We began with a 125-residue nanobody against the plasmid stabilization protein ParE from an unclassified Hyphomonas.

The target sequence: MILRLTPAAEHDLRRIFNEGVRLFGEAQARRYVEQIGKALRFVGDFPEAVRLREEFYRPVRVHRAGAHVIIFDIVGDEVIVIRIRHGHEDWSTD

The starting nanobody: QVQLVETGGGLVQAGGSLRLSCAASGRTFSIYAMAWFRQAPGTEREFVALITRDGSTEYADSVKGRFVISRDNDKNMAYLQMNSLKSEDTAIYYCGAAEGPSSYFLILFGLNVYWGQGTQVTVSS

Modelled complex:
Amino acid sequence: MILRLTPAAEHDLRRIFNEGVRLFGEAQARRYVEQIGKALRFVGDFPEAVRLREEFYRPVRVHRAGAHVIIFDIVGDEVIVIRIRHGHEDWSTD
Amino acid sequence: QVQLVETGGGLVQAGGSLRLSCAASGRTFSIYAMAWFRQAPGTEREFVALITRDGSTEYADSVKGRFVISRDNDKNMAYLQMNSLKSEDTAIYYCGAAEGPSSYFLILFGLNVYWGQGTQVTVSS
């Protein structure tokens, strides 16, 4: 399937990378973002392997990527990445 | 969709130079971030260089200081100038394109990238 990032998810990735550079340096931040990239590739290749979660205010699929979670949905022939949030944040109302 | 055709590959002696070209057609070239990847037999496709829509560049560590990526939006072309070539640079080189505000990350991850057919570069000792 084609994987697309919403503007919010793209902004989330930029924020994760920039914070990682500030805290740990560019090399470590790049390695961490690449870990998220591998998880995004898995989600794009096997989106239906991640169960639909209906307990939120809207049904979404949630996949862990390091300290973050990828929040996505399948719309038509596309995988839409809605957000990439820290696992300890309250993202259920986004 | 964008269609990409690479040219300029060939056989070159170690220490030599080559210039690869990537011609784009089909859609407005200026909306794309452009990249070069390469693949040697028995290996995964490897990032080489990226140039964003606004001209910012990034390089793999293995090619920094030797390779230069550039683009010409008026001609719908991207280029890879390869200098000081080594035998380990031998590979098929692929031009790639990605669009949208996420194109930088999508190229970096190899996601949603439109690929050309590739051009062979062989560096002899």

Numbering runs sequentially along each chain, rather than by an antibody scheme. The nanobody sat with its CDR3 loop across the target's helices and N-terminal strand. Its Phe105 rested against target Leu13, Arg14, Phe17 and Val33, its Phe109 against Leu13, Val33, Gly37 and Leu40, and its Leu111 against Leu40 and Arg41. The backbones of binder Pro101 and Phe109 hydrogen-bonded to target Arg14 and Arg41 respectively, and binder Asn112 to the backbone of target Leu3.

Every structure and binding outcome here came from computation, not experiment. A script chose the replacements, always in the nanobody, and each design was compared with the best so far, the baseline.

The first design combined Ser102His with Phe105Gly and was predicted to impair binding severely. Ser102 had only grazed target Leu5 and Glu10, whereas glycine removed the whole ring lying against target Leu13, Arg14, Phe17 and Val33. No reliable pose emerged, and although the missing ring seemed the likelier cause, the replacements were not separated.

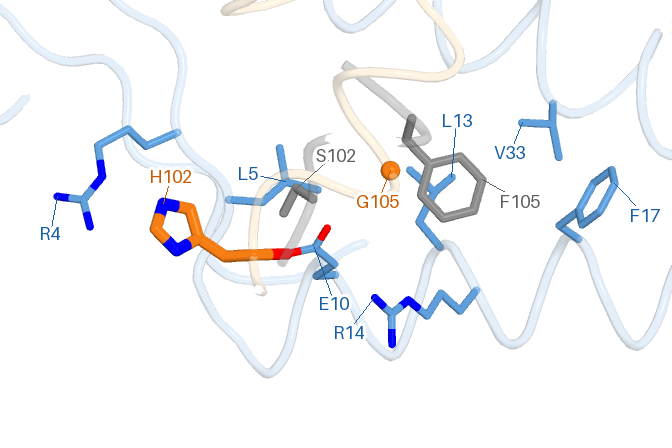
Ser102His and Phe105Gly, with old side chains in gray, new ones in orange, and target residues including Glu10, Leu13, Arg14 and Phe17 in blue. In every panel, a dashed line is a polar contact in that particular model; the text goes by what most predictions agree on, which may be fewer bonds.

Phe105Val, on its own, was expected to reduce affinity sharply. The complex could not be modelled with confidence. Valine is hydrophobic but short and branched, so it probably could not span the target surface that phenylalanine had covered, from Leu13 to Val33.

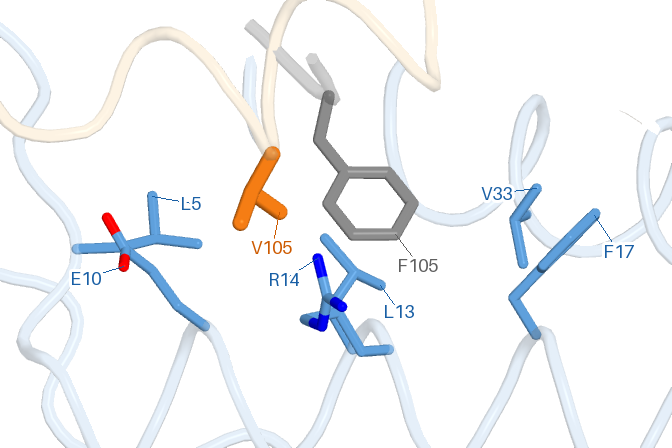
Phe105Val beside target Leu13, Arg14, Phe17 and Val33.

Next came Phe109Ser, predicted to impair binding greatly. A small polar group replaced the ring covering target Leu13, Val33, Gly37 and Leu40, and the nanobody's placement became uncertain. A glycine in a helix leaves a shallow hollow, which serine presumably could not fill.

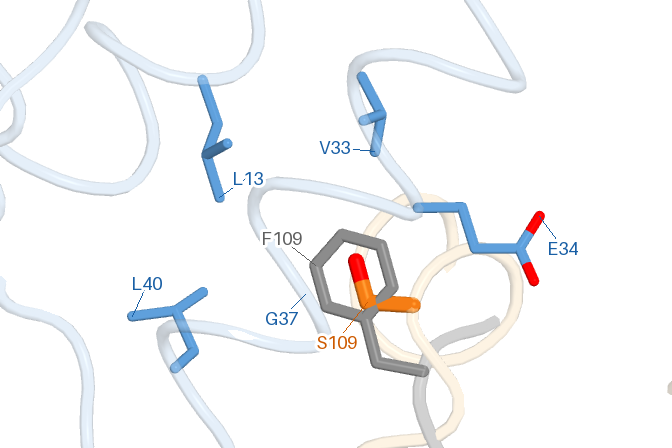
Phe109Ser near target Leu13, Val33, Gly37 and Leu40.

Pro101Arg with Ser102Phe was expected to reduce affinity by a wide margin. Proline's backbone had bonded to target Arg14, and serine had brushed target Leu5 and Glu10. Added bulk, or a positive charge near Arg14, may have disturbed the loop, but there was no trustworthy pose to check.

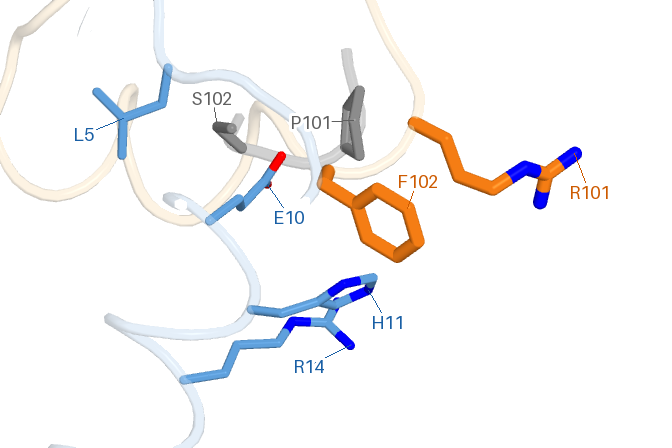
Pro101Arg and Ser102Phe with target Leu5, Glu10, His11 and Arg14.

For Leu111Trp, the prediction was heavily impaired binding. Leucine had lain against target Leu40 and Arg41, while the tryptophan design found no convincing placement. The much larger indole may simply have lacked room.

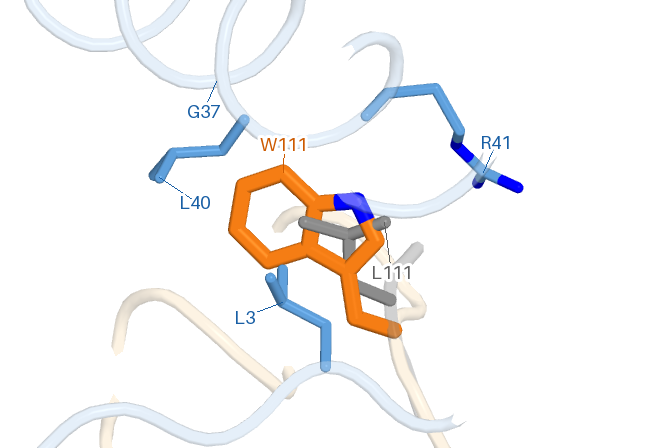
Leu111Trp beside target Leu3, Leu40 and Arg41.

At the same position, Leu111Ile was expected to enhance affinity. Isoleucine kept the contacts with target Leu40 and Arg41 and also reached target Leu3. It is the same size as leucine but branches closer to the backbone, suggesting that shape mattered here. Elsewhere, binder Glu99 met target Ile2, binder Ser103 gained a hydrogen bond to target Glu10, and binder Pro101 exchanged its bond to target Arg14 for contact with Arg4. This became the baseline.

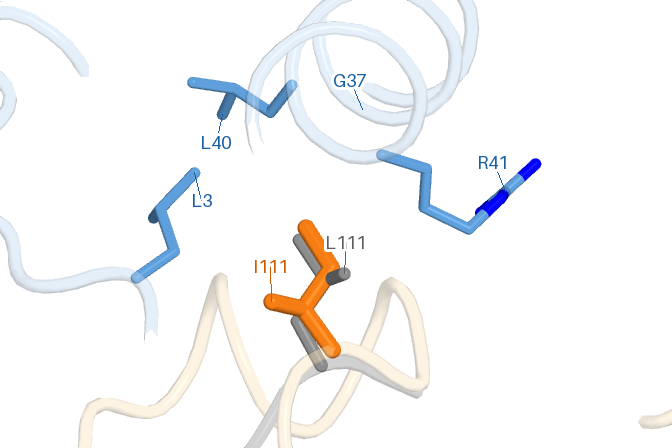
Leu111Ile among target Leu3, Gly37, Leu40 and Arg41.

Pro101Gly and Tyr104Val together were predicted to improve binding. Proline had touched target Arg4 and tyrosine had skimmed target Glu10 and Arg14, yet neither new residue held a lasting contact. In the binder's framework, Asp61 gained a salt bridge to target Arg30, although Lys64 brought a like charge near that arginine, and binder Glu99 left target Ile2. Perhaps a more flexible, less bulky loop let the nanobody settle differently; the local contacts did not explain the gain. Both replacements joined Ile111 in the baseline.

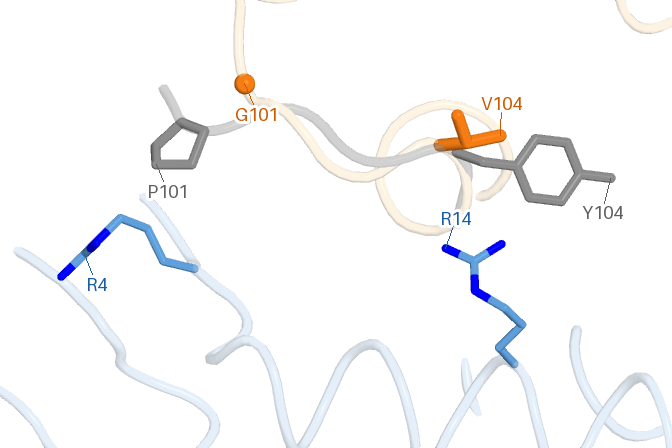
Pro101Gly and Tyr104Val with target Arg4 and Arg14.

Pairing Phe109Tyr with Ile111Tyr was expected to reduce affinity drastically. In this baseline, Phe109 covered target Val33, Gly37 and Leu40, and Ile111 met Leu40 and Arg41. The new design had no dependable pose. A hydroxyl facing nonpolar surface at 109 and crowding at 111 were both plausible reasons.

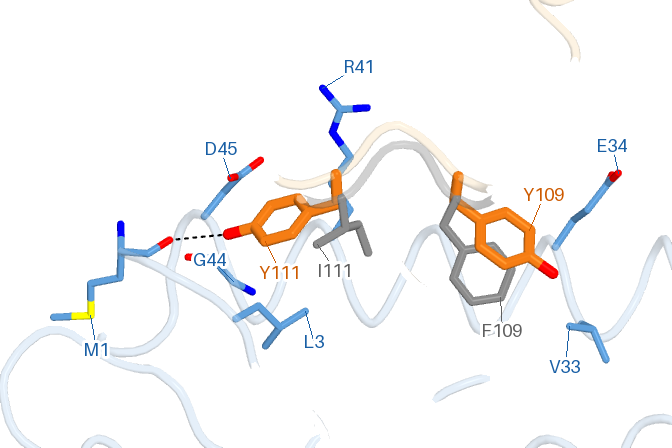
Phe109Tyr and Ile111Tyr with target Leu3, Val33, Glu34 and Arg41.

A design carrying Ser103Pro and Phe109Tyr was predicted to impair binding severely. Proline removed the hydroxyl available for bonding to target Glu10 and restricted the backbone, while tyrosine added a polar tip to the ring beside target Gly37. With the pose unresolved, neither could be singled out.

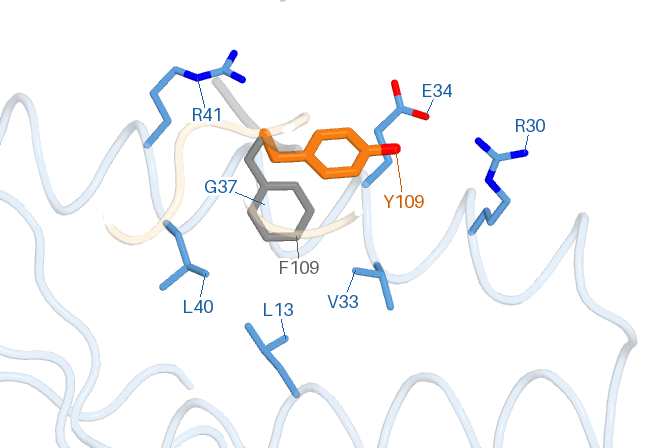
Phe109Tyr near target Leu13, Val33, Gly37 and Leu40.

With Phe105Met and Phe109Leu, affinity was expected to be reduced. Met105 kept target Leu13 and Arg14 and added Glu10, but lost Phe17 and Val33. Leu109 kept target Val33, Gly37 and the backbone bond to Arg41, while trading Leu40 for Glu34. The framework's salt bridge and like-charge contact with target Arg30 disappeared, as did binder Asn112's contact with target Ile2. These nonaromatic side chains apparently held the site but covered its hydrophobic parts less fully.

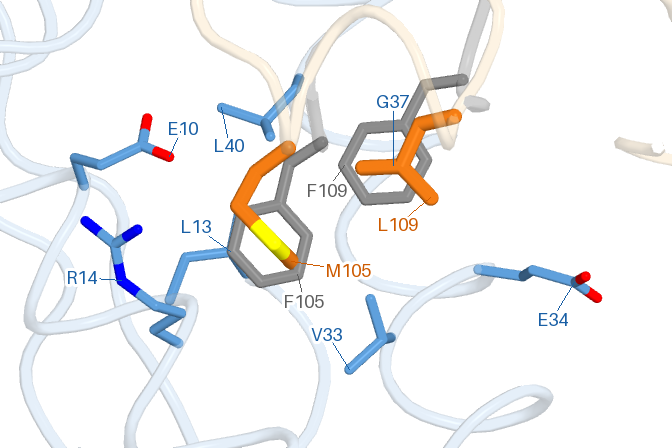
Phe105Met and Phe109Leu against target Glu10, Leu13, Arg14, Val33, Glu34 and Gly37.

Phe105Tyr plus Phe109Pro was predicted to impair binding greatly. No well-defined complex remained. Proline could not offer a broad ring to target Val33, Gly37 and Leu40, and might have distorted the backbone that bonded to target Arg41. The effect of the hydroxyl at 105 could not be separated from this.

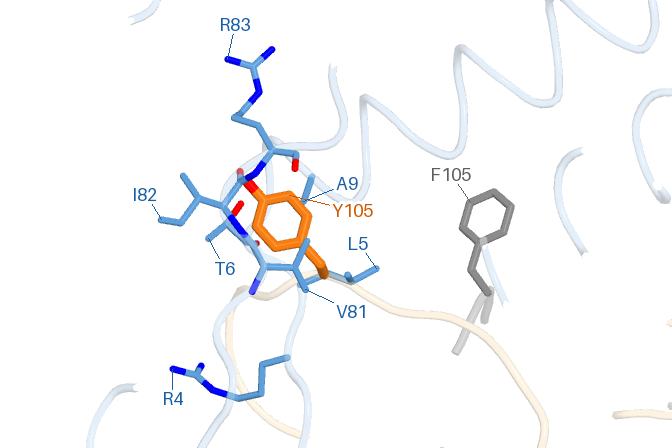
Phe105Tyr, with the variant laid onto the earlier design's pose, and target Arg4, Leu5, Thr6, Ala9 and Ile82.

The single replacement Leu106Tyr was expected to reduce affinity steeply. Leucine had nestled against target Leu3 and Leu5. Tyrosine kept Leu5 and hydrogen-bonded to its backbone but lost Leu3, while binder Phe109 regained target Leu13. The new contacts seemingly could not repay the loss of leucine's fit, a reminder that an extra hydrogen bond need not help.

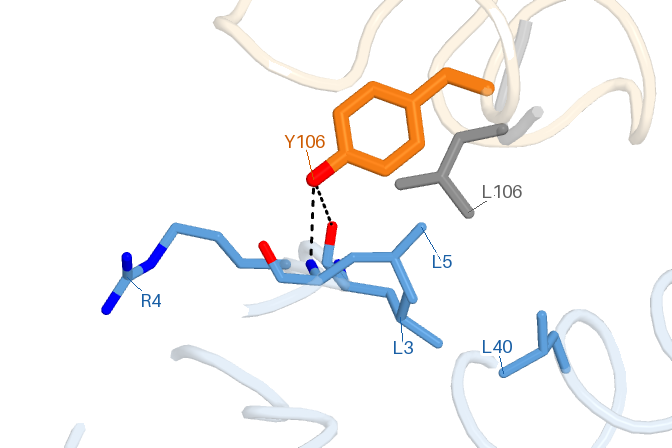
Leu106Tyr beside target Leu3, Arg4, Leu5 and Leu40.

Phe105Met with Ile111Leu brought a prediction of strongly impaired binding. A flexible chain replaced the ring against target Leu13 and Phe17, and the starting leucine returned at the position facing target Leu40 and Arg41. The pose was too uncertain to read, though leucine had already fared worse than isoleucine there.

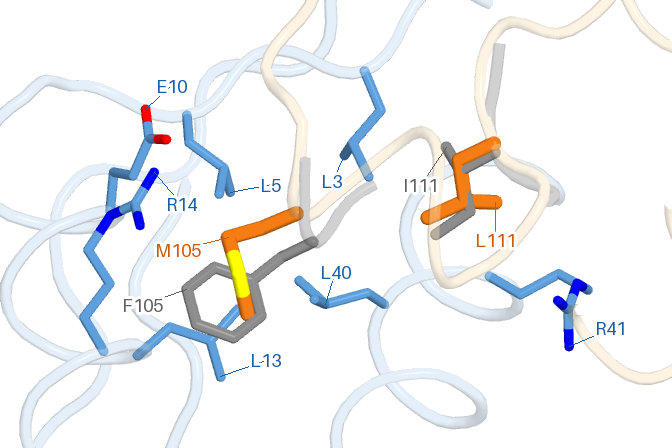
Phe105Met and Ile111Leu with target Leu3, Leu13, Arg14, Leu40 and Arg41.

Introducing Phe109Asp and Asn112Arg was expected to reduce affinity severely. Asn112 had touched target Ile2 and bonded to the backbone of Leu3, a geometry that the longer arginine might not reproduce. Aspartate, meanwhile, would be costly to bury against target Val33 and Leu40. Both remained inferences, as no credible pose was found.

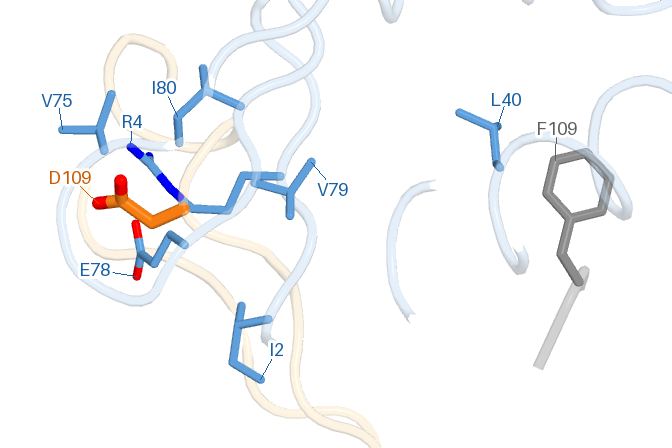
Phe109Asp, with the variant laid onto the earlier design's pose, and target Ile2, Arg4, Leu40 and Glu78.

Phe105Asn and Asn112Ala were jointly predicted to impair binding by a large margin. Asparagine offered little nonpolar surface to target Leu13, Phe17 and Val33, and alanine had no side-chain group to bond with the backbone of target Leu3. Either loss could have contributed, and the nanobody could not be placed reliably.

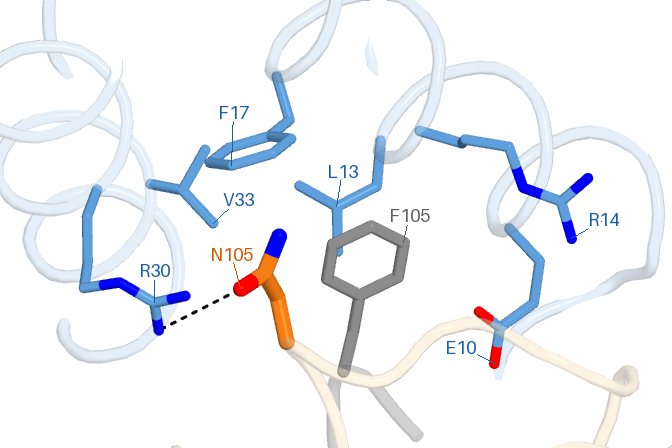
Phe105Asn near target Leu13, Arg14, Phe17 and Val33.

Phe105Trp with Val113Leu was expected to enhance affinity. Tryptophan retained target Leu13, Arg14, Phe17 and Val33 and extended to Glu10. Its broad indole can cover both hydrophobic residues and the aliphatic stems of charged ones. Position 113 made no persistent target contact before or after, so tryptophan was the likelier contributor, though it was not tested alone. Both replacements entered the baseline.

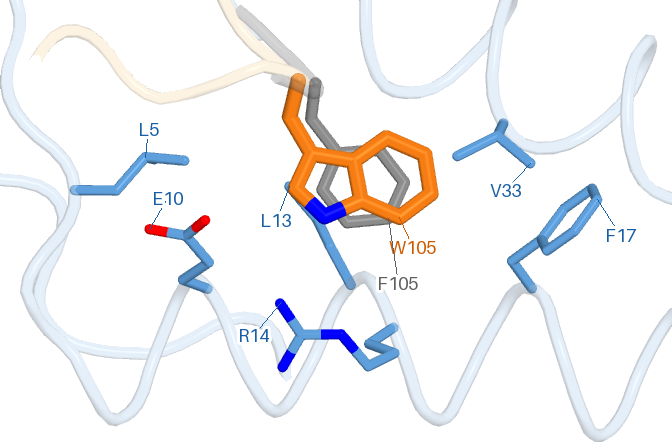
Phe105Trp against target Glu10, Leu13, Arg14, Phe17 and Val33.

Trp105Phe and Ile111Leu, both returns to starting residues, were predicted to impair binding sharply. The smaller ring kept target Glu10, Leu13, Arg14 and Val33 but lost Phe17. Leucine touched target Leu40 and Arg41 just as isoleucine had, so the contacts did not reveal any share it had in the decline.

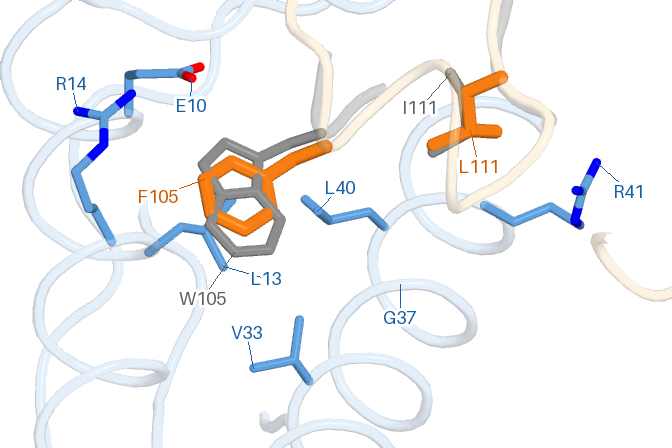
Trp105Phe and Ile111Leu with target Leu13, Arg14, Val33, Leu40 and Arg41.

Combining Ser102Tyr with Trp105Phe was expected to reduce affinity greatly. Serine had made no stable contact, and tyrosine only grazed target Leu5. Phe105 lay against target Leu13, Arg14 and Phe17 and made a backbone hydrogen bond to Glu10, but no longer reached Val33. The nanobody also sat differently, which could have reflected either the added bulk at 102 or the smaller ring at 105.

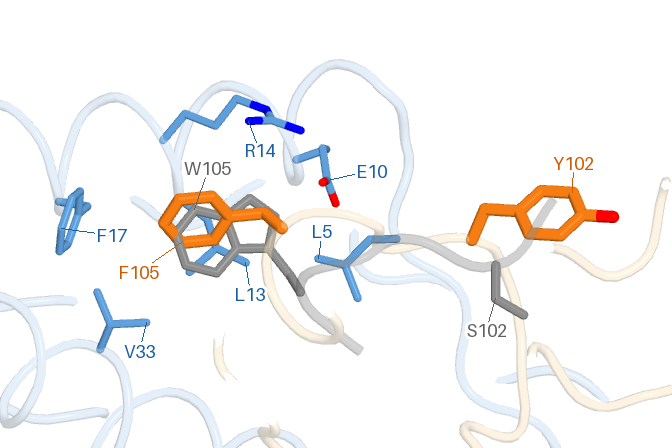
Ser102Tyr and Trp105Phe with target Leu5, Glu10, Leu13, Arg14 and Phe17.

The best design overall therefore carried Pro101Gly, Tyr104Val, Phe105Trp, Leu111Ile and Val113Leu. Its interface was modelled with confidence, and it was predicted to bind far better than the start.

Its sequence: QVQLVETGGGLVQAGGSLRLSCAASGRTFSIYAMAWFRQAPGTEREFVALITRDGSTEYADSVKGRFVISRDNDKNMAYLQMNSLKSEDTAIYYCGAAEGGSSVWLILFGINLYWGQGTQVTVSS

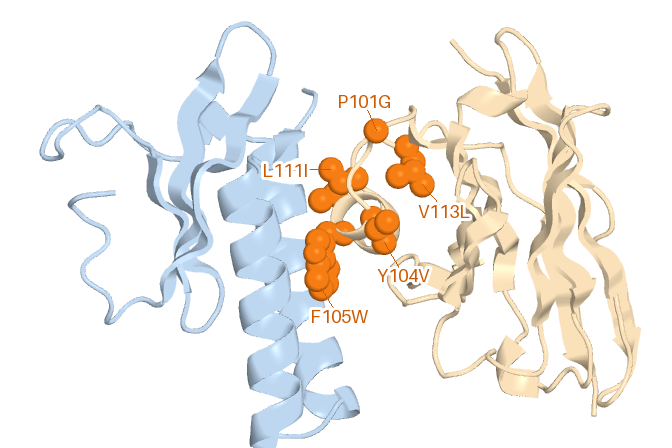
The whole final complex, with the target in pale blue, the binder in pale orange, and side chains that differ from the start as orange spheres.

So what did this target want from a binder? The predictions favored a closely fitted hydrophobic CDR3. That meant a large aromatic at 105, tryptophan in the best design, spread over target Glu10, Leu13, Arg14, Phe17 and Val33, and phenylalanine at 109 over target Val33, Gly37 and Leu40. Beside these rings they favored aliphatic side chains: leucine at 106 against target Leu3 and Leu5, and isoleucine at 111 against target Leu40 and Arg41. Glycine at 101 and valine at 104 were favored as a pair, without steady contacts of their own.

Polar contacts surrounded that core. Binder Ser103 bonded to target Glu10, binder Asn112 to the backbone of target Leu3, and the backbone of binder Phe109 to target Arg41. From the framework, Glu44 formed salt bridges with target Lys38 and Arg41, and Asp61 with target Arg30, despite the like charge of target Glu26 nearby.

The predictions argued most directly against shrinking the rings, to valine at 105 or serine at 109, and against enlarging their aliphatic neighbours, to tyrosine at 106 or tryptophan at 111. Designs that added bulk at 102 or replaced Ser103 or Asn112 were also disfavored, though those replacements always came with another and so remained less certain lessons.